# Reading a minibinder interface on a Pseudoalteromonas DUF885 protein

The starting design is an 88-residue, five-helix minibinder that lies against the helices of a DUF885 domain-containing protein from Pseudoalteromonas, possibly just one domain of it. Every structure and binding effect here is predicted in silico, not measured.

Target: MKKLPLTACILTALLGHSTLAHANSQISDQAMTEFKEMQVAFNEGANALGMSAERYADVAQKYERFMTKLAAPAGYHDSEVPDDILPFNQIPAVQEAKYHADGYSPEFEQRLRAEINQNDARLATYLGLTTEQLHPFVKQYAQFVMDGRVMSDNMMGKR

Starting binder: MMSIEEIEEIRLILRGSPSFEEVAEILRRIREAMGDPDELIRLAGRISDVLSSDPSLNPVDVAVFLAMLKGRVFEASPRARRLYEALL

Here is the predicted structure of the unmutated complex.
């Protein structure tokens, strides 16, 4: 049997065995179109940040390691992801900010900004990004992942 | 449940142009892990590391595969989904 492109194999298996047997040619056309759209979107994300697709993929992989560590159950270990990079809502000053509902003193505001900037700098350094690239990357990559979820849901039947 | 050895098997299969049967088996194993959100997150993380670190794989194809796999993770783990949604 001739080997199939990785794309066709992934989409066929996501759609299930009976779907493959029933509509092989039509599934292949739609699946290839959606995969190509995702490839274009990924390359556009790389271009938007002025980097090669290979470098952008490396940044994305490091970000996924970070997100996996944040989402994982207790006891998950990844020594290459620094422990001092926190989710935004776990930054100490951000946690404290809910107790300042009527406004921030200038002193607290300065500390809040400093802690956020420090956490962002740590994340940007880990990813190999400048501070200017960080937020555009995070936002466009999160959208890319959510678009991939939508395509996967469409192919598997929405549940 | 998938072991480290099984994850390395996935990497070796994907390095070459895998047959339909090989990819179907990989995705079947991933689908079976959907009943355990913690194991699925661990599996997705290990698969991502293995595939992304292999220079013989097309990095765009890997990124698209992992994004589509994330749909299975988000179905199994609302916590993982909410982390990504919060970034938009």
């Amino acid at each position: 049997m001739k080997k199939l492109p990785l794309t066709a194999c992934i989409l066929t298996a996501l759609l299930g065995h009976s779907t493959l047997a029933h509509a092989n040619s039509q599934i292949s056309d739609q699946a290839m179109t959606e995969f190509k759209e995702m490839q274009v979107a990924f390359n556009e994300g790389a271009n938007a940040l002025g980097m090669s697709a290979e470098r952008y993929a490396d940044v994305a992989q490091k970000y996924e390691r970070f997100m996996t560590k944040l989402a994982a159950p207790a006891g998950y270990h990844d020594s290459e992801v620094p422990d001092d990079i926190l989710p935004f809502n776990q930054i100490p000053a951000v946690q404290e900010a809910k107790y300042h509902a009527d406004g921030y003193s200038p002193e607290f505001e300065q500390r809040l900004r400093a802690e956020i900037n420090q956490n962002d700098a740590r994340l940007a350094t880990y990813l190999g990004l400048t501070t200017e690239q960080l937020h555009p990357f995070v936002k466009q990559y999160a959208q890319f992942v959510m678009d991939g979820r939508v395509m996967s849901d469409n192919m598997m039947g929405k549940r | 449940m998938m072991s480290i050895e099984e994850i390395e098997e996935i990497r070796l299969i994907l390095r070459g142009s895998p047959s339909f049967e090989e990819v179907a088996e990989i995705l079947r194993r991933i689908r079976e892990a959907m009943g355990d959100p913690d194991e699925l997150i661990r599996l997705a993380g290990r698969i991502s590391d293995v595939l992304s670190s292999d220079p013989s794989l097309n990095p765009v194809d890997v990124a698209v595969f992992l994004a589509m796999l994330k749909g299975r993770v988000f179905e199994a783990s609302p916590r993982a989904r909410r982390l990504y949604e919060a970034l938009l």

Binder helix 4 sets Val60, Ala63, Val64 and Ala67 against a patch that includes target Phe35, Met38, Phe42 and Phe144, while its Lys70 pairs with target Glu64. Helices 3 and 5 cover the stretch from target Gln61 to Tyr76, and the first two helices meet the target's N-terminal segment.

Each step modifies the incumbent, the best design so far. Residues belong to the binder unless labelled as the target's.

## Step 1: Leu14→Ala + Arg81→Gly

Leu14 rests on target Leu6, and Arg81 sits near the like-charged target Arg149. With both substitutions, the predicted verdict for binding is impairment, so the start remains the incumbent.

Neither new residue holds a contact, and Val23 and Leu27 leave target Ile10. Lost packing, or glycine's weak helix propensity, may outweigh any relief of repulsion.

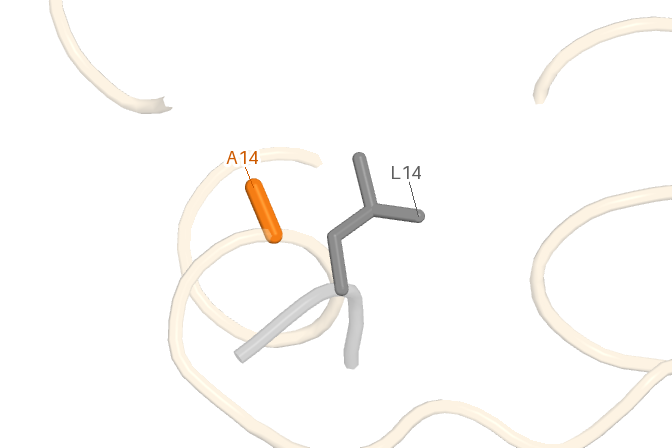
Leu14→Ala, with the old binder overlaid on the new pose, the old side chain gray and the new one orange; no target residue, otherwise blue, is close enough to appear. Only one of the repeated predictions is pictured each time, with dashes for its possible hydrogen bonds; some don't hold up in repeat predictions, and the text doesn't count them.

## Step 2: Phe20→Tyr + Val64→Ile

Phe20 touches target Leu4, and Val64 lies against target Phe35, Met38 and Gln39. The calculations indicate that this pair is roughly neutral toward complex formation, and the incumbent stays.

In a shifted pose, Ile64 trades target Met38 for Phe42 and Phe144, while Tyr20 has no steady partner. Gains and losses may cancel.

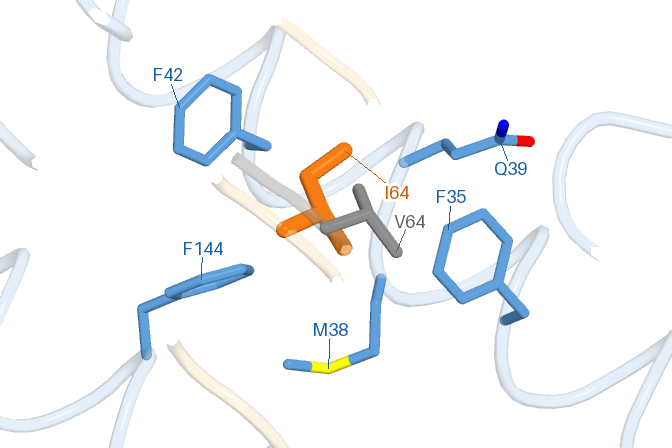
Val64→Ile among target Phe35, Met38, Gln39, Phe42 and Phe144.

## Step 3: Arg31→Asn + Ile41→Gly + Gly71→Ser

Arg31 hydrogen-bonds to the backbone of target Leu14, Ile41 covers target Ala71 and Ala72, and Gly71 grazes target Arg149. According to the prediction, this variant binds far worse than the incumbent, and it is dropped.

No reliable pose emerges. Glycine at 41 could both remove packing and loosen helix 3, but the three effects cannot be separated.

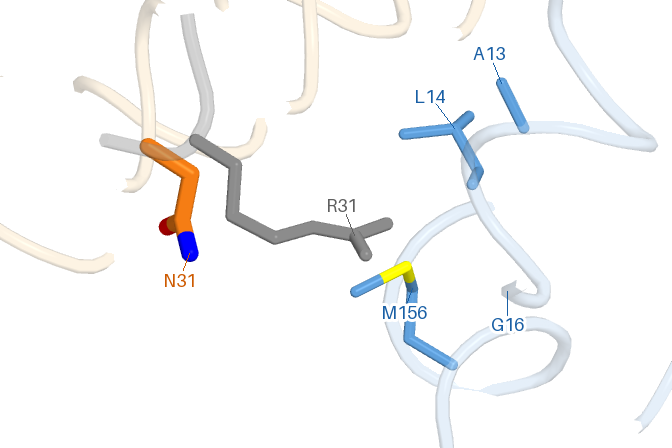
Arg31→Asn, overlaid on the earlier pose, near target Ala13, Leu14, Gly16 and Met156.

## Step 4: Ala44→Tyr + Val64→Ile

Ala44, in helix 3, has no steady partner, while Val64 meets target Phe35, Met38 and Gln39. If the binder takes on this pair, its engagement will likely be enhanced, making it the new incumbent.

Tyr44 leans on target Glu64 and hydrogen-bonds to it. Ile64 keeps valine's partners and adds target Phe144. Step 2 hints that tyrosine supplies the gain, although Ile64 had a different companion there and the pose shifts both times.

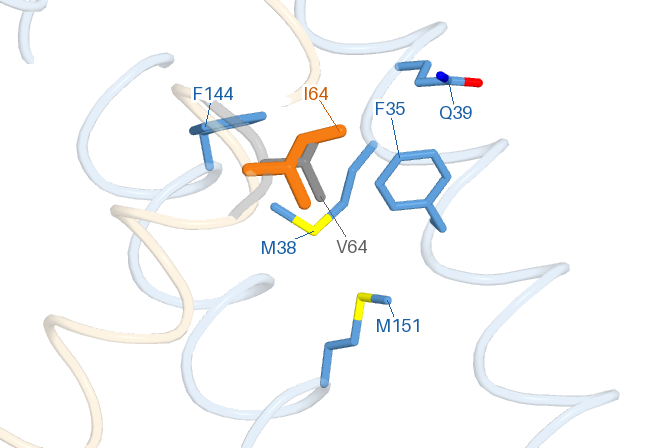
Val64→Ile beside target Phe35, Met38, Gln39, Phe144 and Met151.

## Step 5: Ser48→Gln + Gly71→Arg

Ser48 makes no lasting contact, and Gly71 only brushes target Arg149. Introduce these substitutions and the computed verdict is improvement, so both are carried forward.

The binder resettles, with Gln48 against target Glu64 and Arg65 and hydrogen-bonded to target Thr68. Arg71 forms a salt bridge with target Glu34, touches target Met38 and Asp147, and hydrogen-bonds to the backbone of target Phe144 and Val145. Both longer side chains plausibly help by reaching polar groups their predecessors could not.

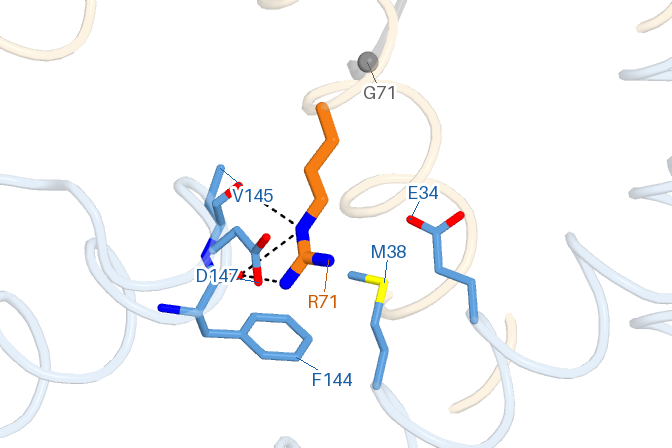
Gly71→Arg, with the old binder overlaid on the new pose, among target Glu34, Met38, Phe144, Val145 and Asp147.

## Step 6: Leu14→Phe + Asp61→Asn + Lys70→Arg

Leu14 now touches target Cys9, Asp61 lies on target Phe35, and Lys70 pairs with target Glu64 while resting on target Val145. The calculations indicate that the trio favors complex formation, and it becomes the incumbent.

Arg70 keeps lysine's partners and adds target Met67. Asn61 stays on target Phe35, perhaps more comfortably without a charge. Phe14 has no steady contact, but the pose moves and brings Ile10 and Ile13 onto target Phe35. No single substitution can be credited.

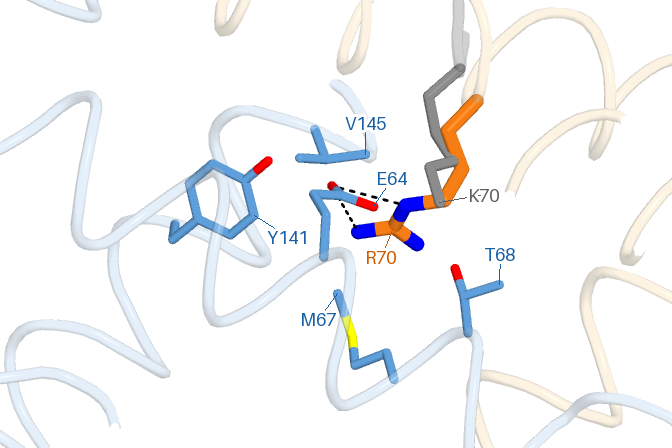
Lys70→Arg with target Glu64, Met67, Thr68, Tyr141 and Val145.

## Step 7: Arg15→Lys + Ala67→Ser + Tyr84→Leu

Arg15 has no steady partner, and Ala67 sits on target Phe144. Tyr84, in helix 5, covers target Met67, Thr68 and Ala71, with a hydrogen bond to that threonine. The variant is predicted to bind much like the incumbent and is not kept.

Lys15 stays unengaged, Ser67 retains target Phe144, and Leu84 only skims target Val145 and Met146. A new salt bridge from Glu9 to target Arg149 may offset the losses.

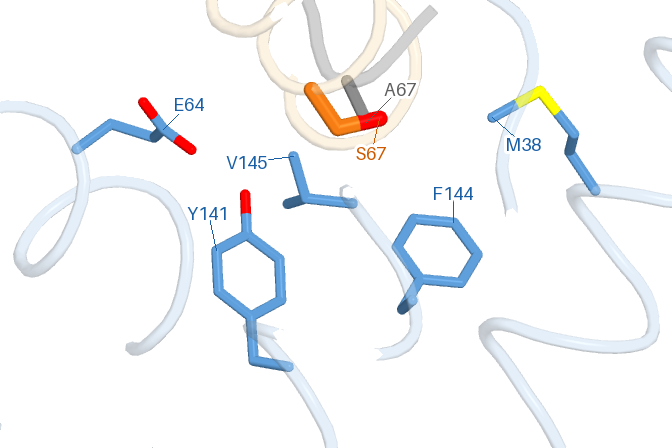
Ala67→Ser near target Met38, Glu64, Tyr141, Phe144 and Val145.

## Step 8: Leu27→Ala + Tyr44→Leu

Leu27 no longer holds a target contact, while Tyr44 hydrogen-bonds to target Glu64. With this pair, engagement will likely be impaired, and the incumbent stands.

Ala27 grazes target Leu14 and Leu44 grazes target Thr68, while Ile10 and Ile13 leave target Phe35. Leucine cannot replace the tyrosine's hydrogen bond, and shrinking residue 27 may also loosen the binder's own packing.

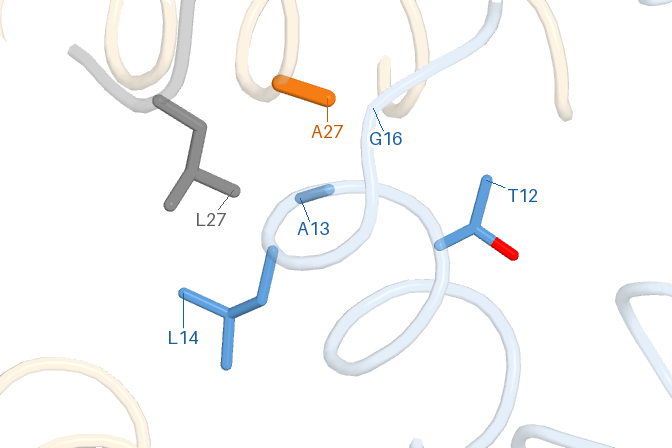
Leu27→Ala, with the old binder overlaid on the new pose, near target Thr12, Ala13, Leu14 and Gly16.

## Step 9: Phe14→Asn + Met68→Glu + Arg71→Glu

Phe14 lacks a steady partner, Met68 lies across target Glu34, Phe35 and Met38, and Arg71 links target Glu34 and Val145. The predicted verdict on these substitutions is severe impairment, so none is kept.

The model finds no trustworthy pose. A reasonable inference is that two new carboxylates repel target Glu34 while removing a salt bridge and nonpolar packing, though Asn14 may contribute.

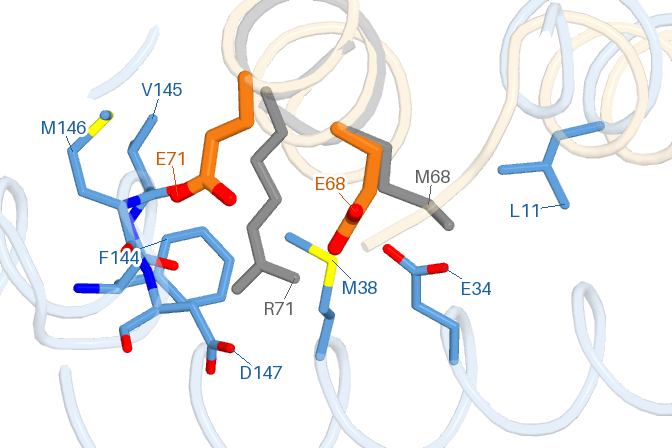
Met68→Glu + Arg71→Glu, overlaid on the earlier pose, near target Glu34, Met38, Phe144, Val145 and Asp147.

## Step 10: Tyr84→Leu + Leu87→Ala

Tyr84 spans target Met67, Thr68 and Ala71, and Leu87 touches target Met67 and Leu70. The calculations indicate little effect on complex formation, leaving the incumbent in place.

In the new pose, Leu84 meets target Met146, and Ala87 lightly brushes target Val138, Lys139 and Ala142. Helix 5 seems able to settle elsewhere, so its original contacts may be replaceable.

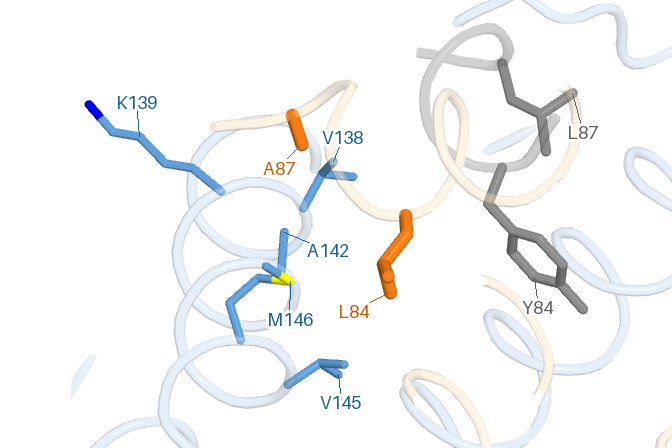
Tyr84→Leu + Leu87→Ala, with the old binder overlaid on the new pose, near target Val138, Lys139, Ala142, Val145 and Met146.

## Step 11: Glu9→Arg + Ile30→Val + Glu75→Arg

None of the three original residues holds a target contact. According to the prediction, the variant binds worse than the incumbent, and it is set aside.

Arg9 and Val30 stay unengaged, while Arg75 forms salt bridges with target Glu34 and Asp147. However, the pose shifts and Tyr44 and Gln48 lose interactions with target Glu64, which may cost more than the new bridges return.

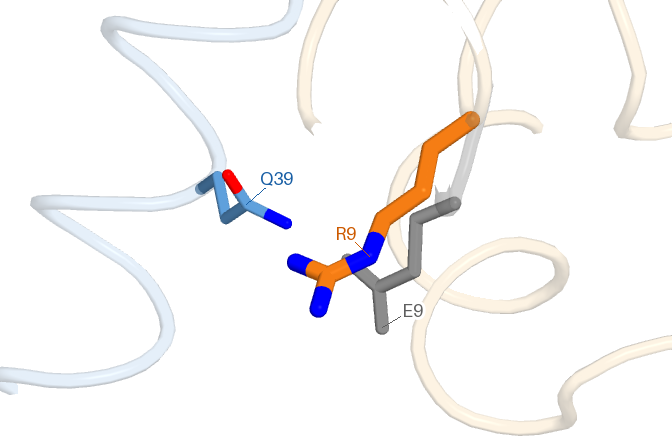
Glu9→Arg near target Gln39.

## Step 12: Glu6→Pro + Leu27→Asp + Asp38→Glu

Glu6 and Leu27 have no steady partners, and Asp38 rests on target Pro73. If the binder takes on all three, its engagement will likely suffer, so the incumbent stays.

Glu38 keeps target Pro73, and the other two remain unengaged. Ile10 and Ile13 slip off target Phe35. Proline in helix 1 and a charge replacing a helix 2 leucine could each disturb the fold.

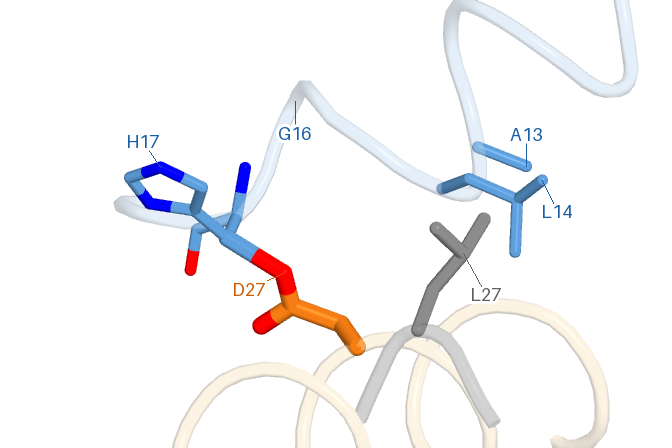
Leu27→Asp, with the old binder overlaid on the new pose, near target Ala13, Leu14, Gly16 and His17.

## Step 13: Ala24→Glu + Tyr84→Leu

Ala24, in helix 2, has no lasting contact, while Tyr84 covers target Met67, Thr68 and Ala71. The computed verdict for binding is impairment, and the pair is dropped.

Glu24 meets the nonpolar target Leu20, Leu84 only grazes target Met67, and Arg71 loses its bridge to target Glu34. Leu84 appeared in two neutral variants, so suspicion falls on Glu24 or the combination.

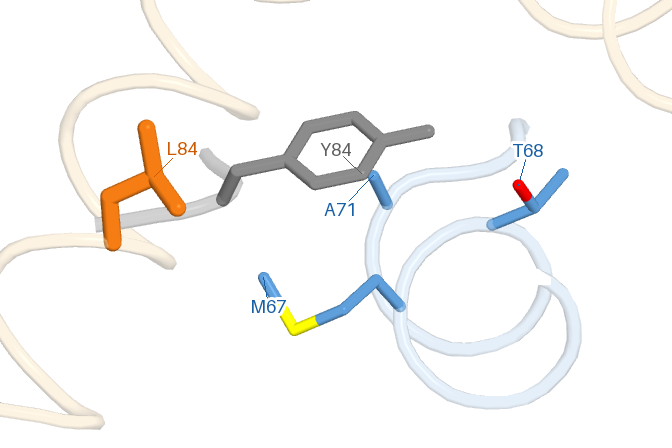
Tyr84→Leu beside target Met67, Thr68 and Ala71.

## Step 14: Ile30→Met + Ile41→Tyr

Ile30 has no steady target partner, and Ile41 lies on target Ala71 and Ala72. The calculations indicate that this pair disfavors complex formation, and the incumbent holds.

Met30 stays unengaged. Tyr41 keeps both alanines and adds target Thr68, while Met68 loses target Glu34 as the pose moves. These contacts do not clearly explain the result.

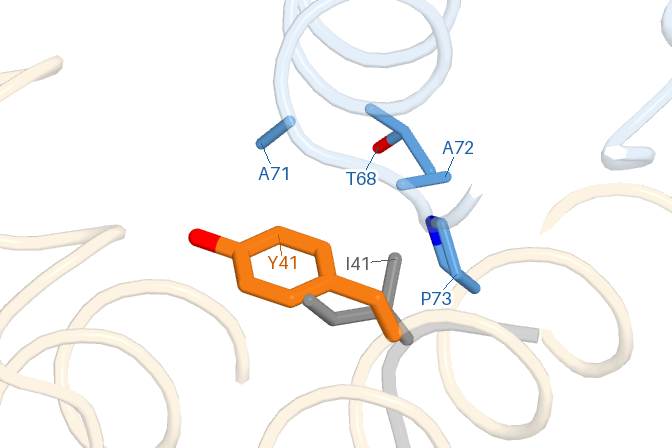
Ile41→Tyr against target Thr68, Ala71, Ala72 and Pro73.

## Step 15: Asn61→Leu + Arg71→Leu

Asn61 touches target Phe35, while Arg71 bridges to target Glu34 and hydrogen-bonds to the backbone of target Val145. The variant is predicted to bind worse than the incumbent and is not adopted.

Leu61 moves to target Gln39, and Leu71 lies against target Val145 and Arg149. Losing arginine's polar bonds is a likely cost, though Ile10 and Ile13 also leave target Phe35.

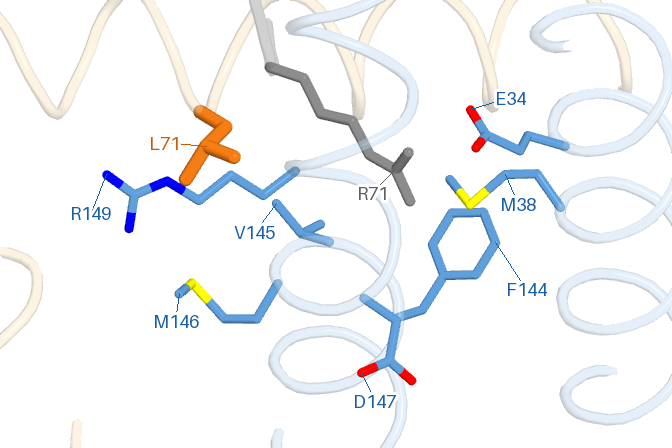
Arg71→Leu among target Glu34, Met38, Phe144, Val145, Asp147 and Arg149.

## The resulting design

The best design overall comes from step 6 and carries Leu14→Phe + Ala44→Tyr + Ser48→Gln + Asp61→Asn + Val64→Ile + Lys70→Arg + Gly71→Arg. It is predicted to bind far better than the start, with a confidently modelled interface.

Final binder: MMSIEEIEEIRLIFRGSPSFEEVAEILRRIREAMGDPDELIRLYGRIQDVLSSDPSLNPVNVAIFLAMLRRRVFEASPRARRLYEALL

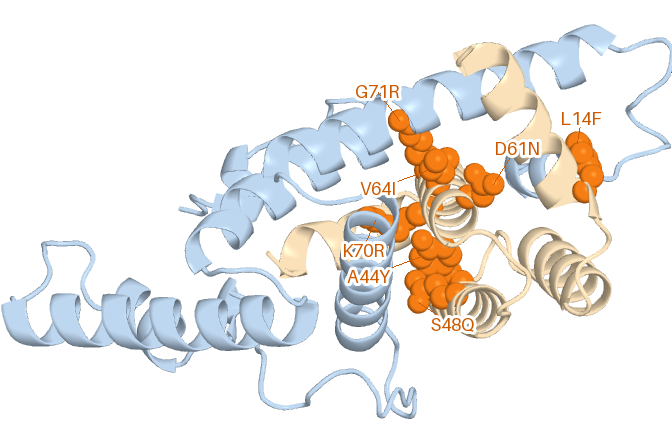
The whole final complex, with the target pale blue, the binder pale orange and the side chains that differ from the start as orange spheres.

## What this target wants

The predictions favor a nonpolar center, with Val60, Ala63, Ile64, a small residue at 67 and Met68 covering target Phe35, Met38, Phe42 and Phe144. Ile10 and Ile13 add cover on target Phe35, and Ile41 suits target Ala71 and Ala72.

Around that center, they favor long polar side chains. Arg71 and Arg72 pair with target Glu34, Arg70 and Tyr44 engage target Glu64, Gln48 reaches target Thr68, and Asp49 pairs with target Arg65. Positions 84 and 87 appear more forgiving.

The predictions argue against acidic residues at 68 and 71, leucine at 44 or 71, glycine or tyrosine at 41, proline in helix 1, and replacing Leu27 with a small or charged residue. All of these were tested alongside other substitutions, so each warning is an inference, and an added contact is worth judging by what the rest of the interface gives up for it.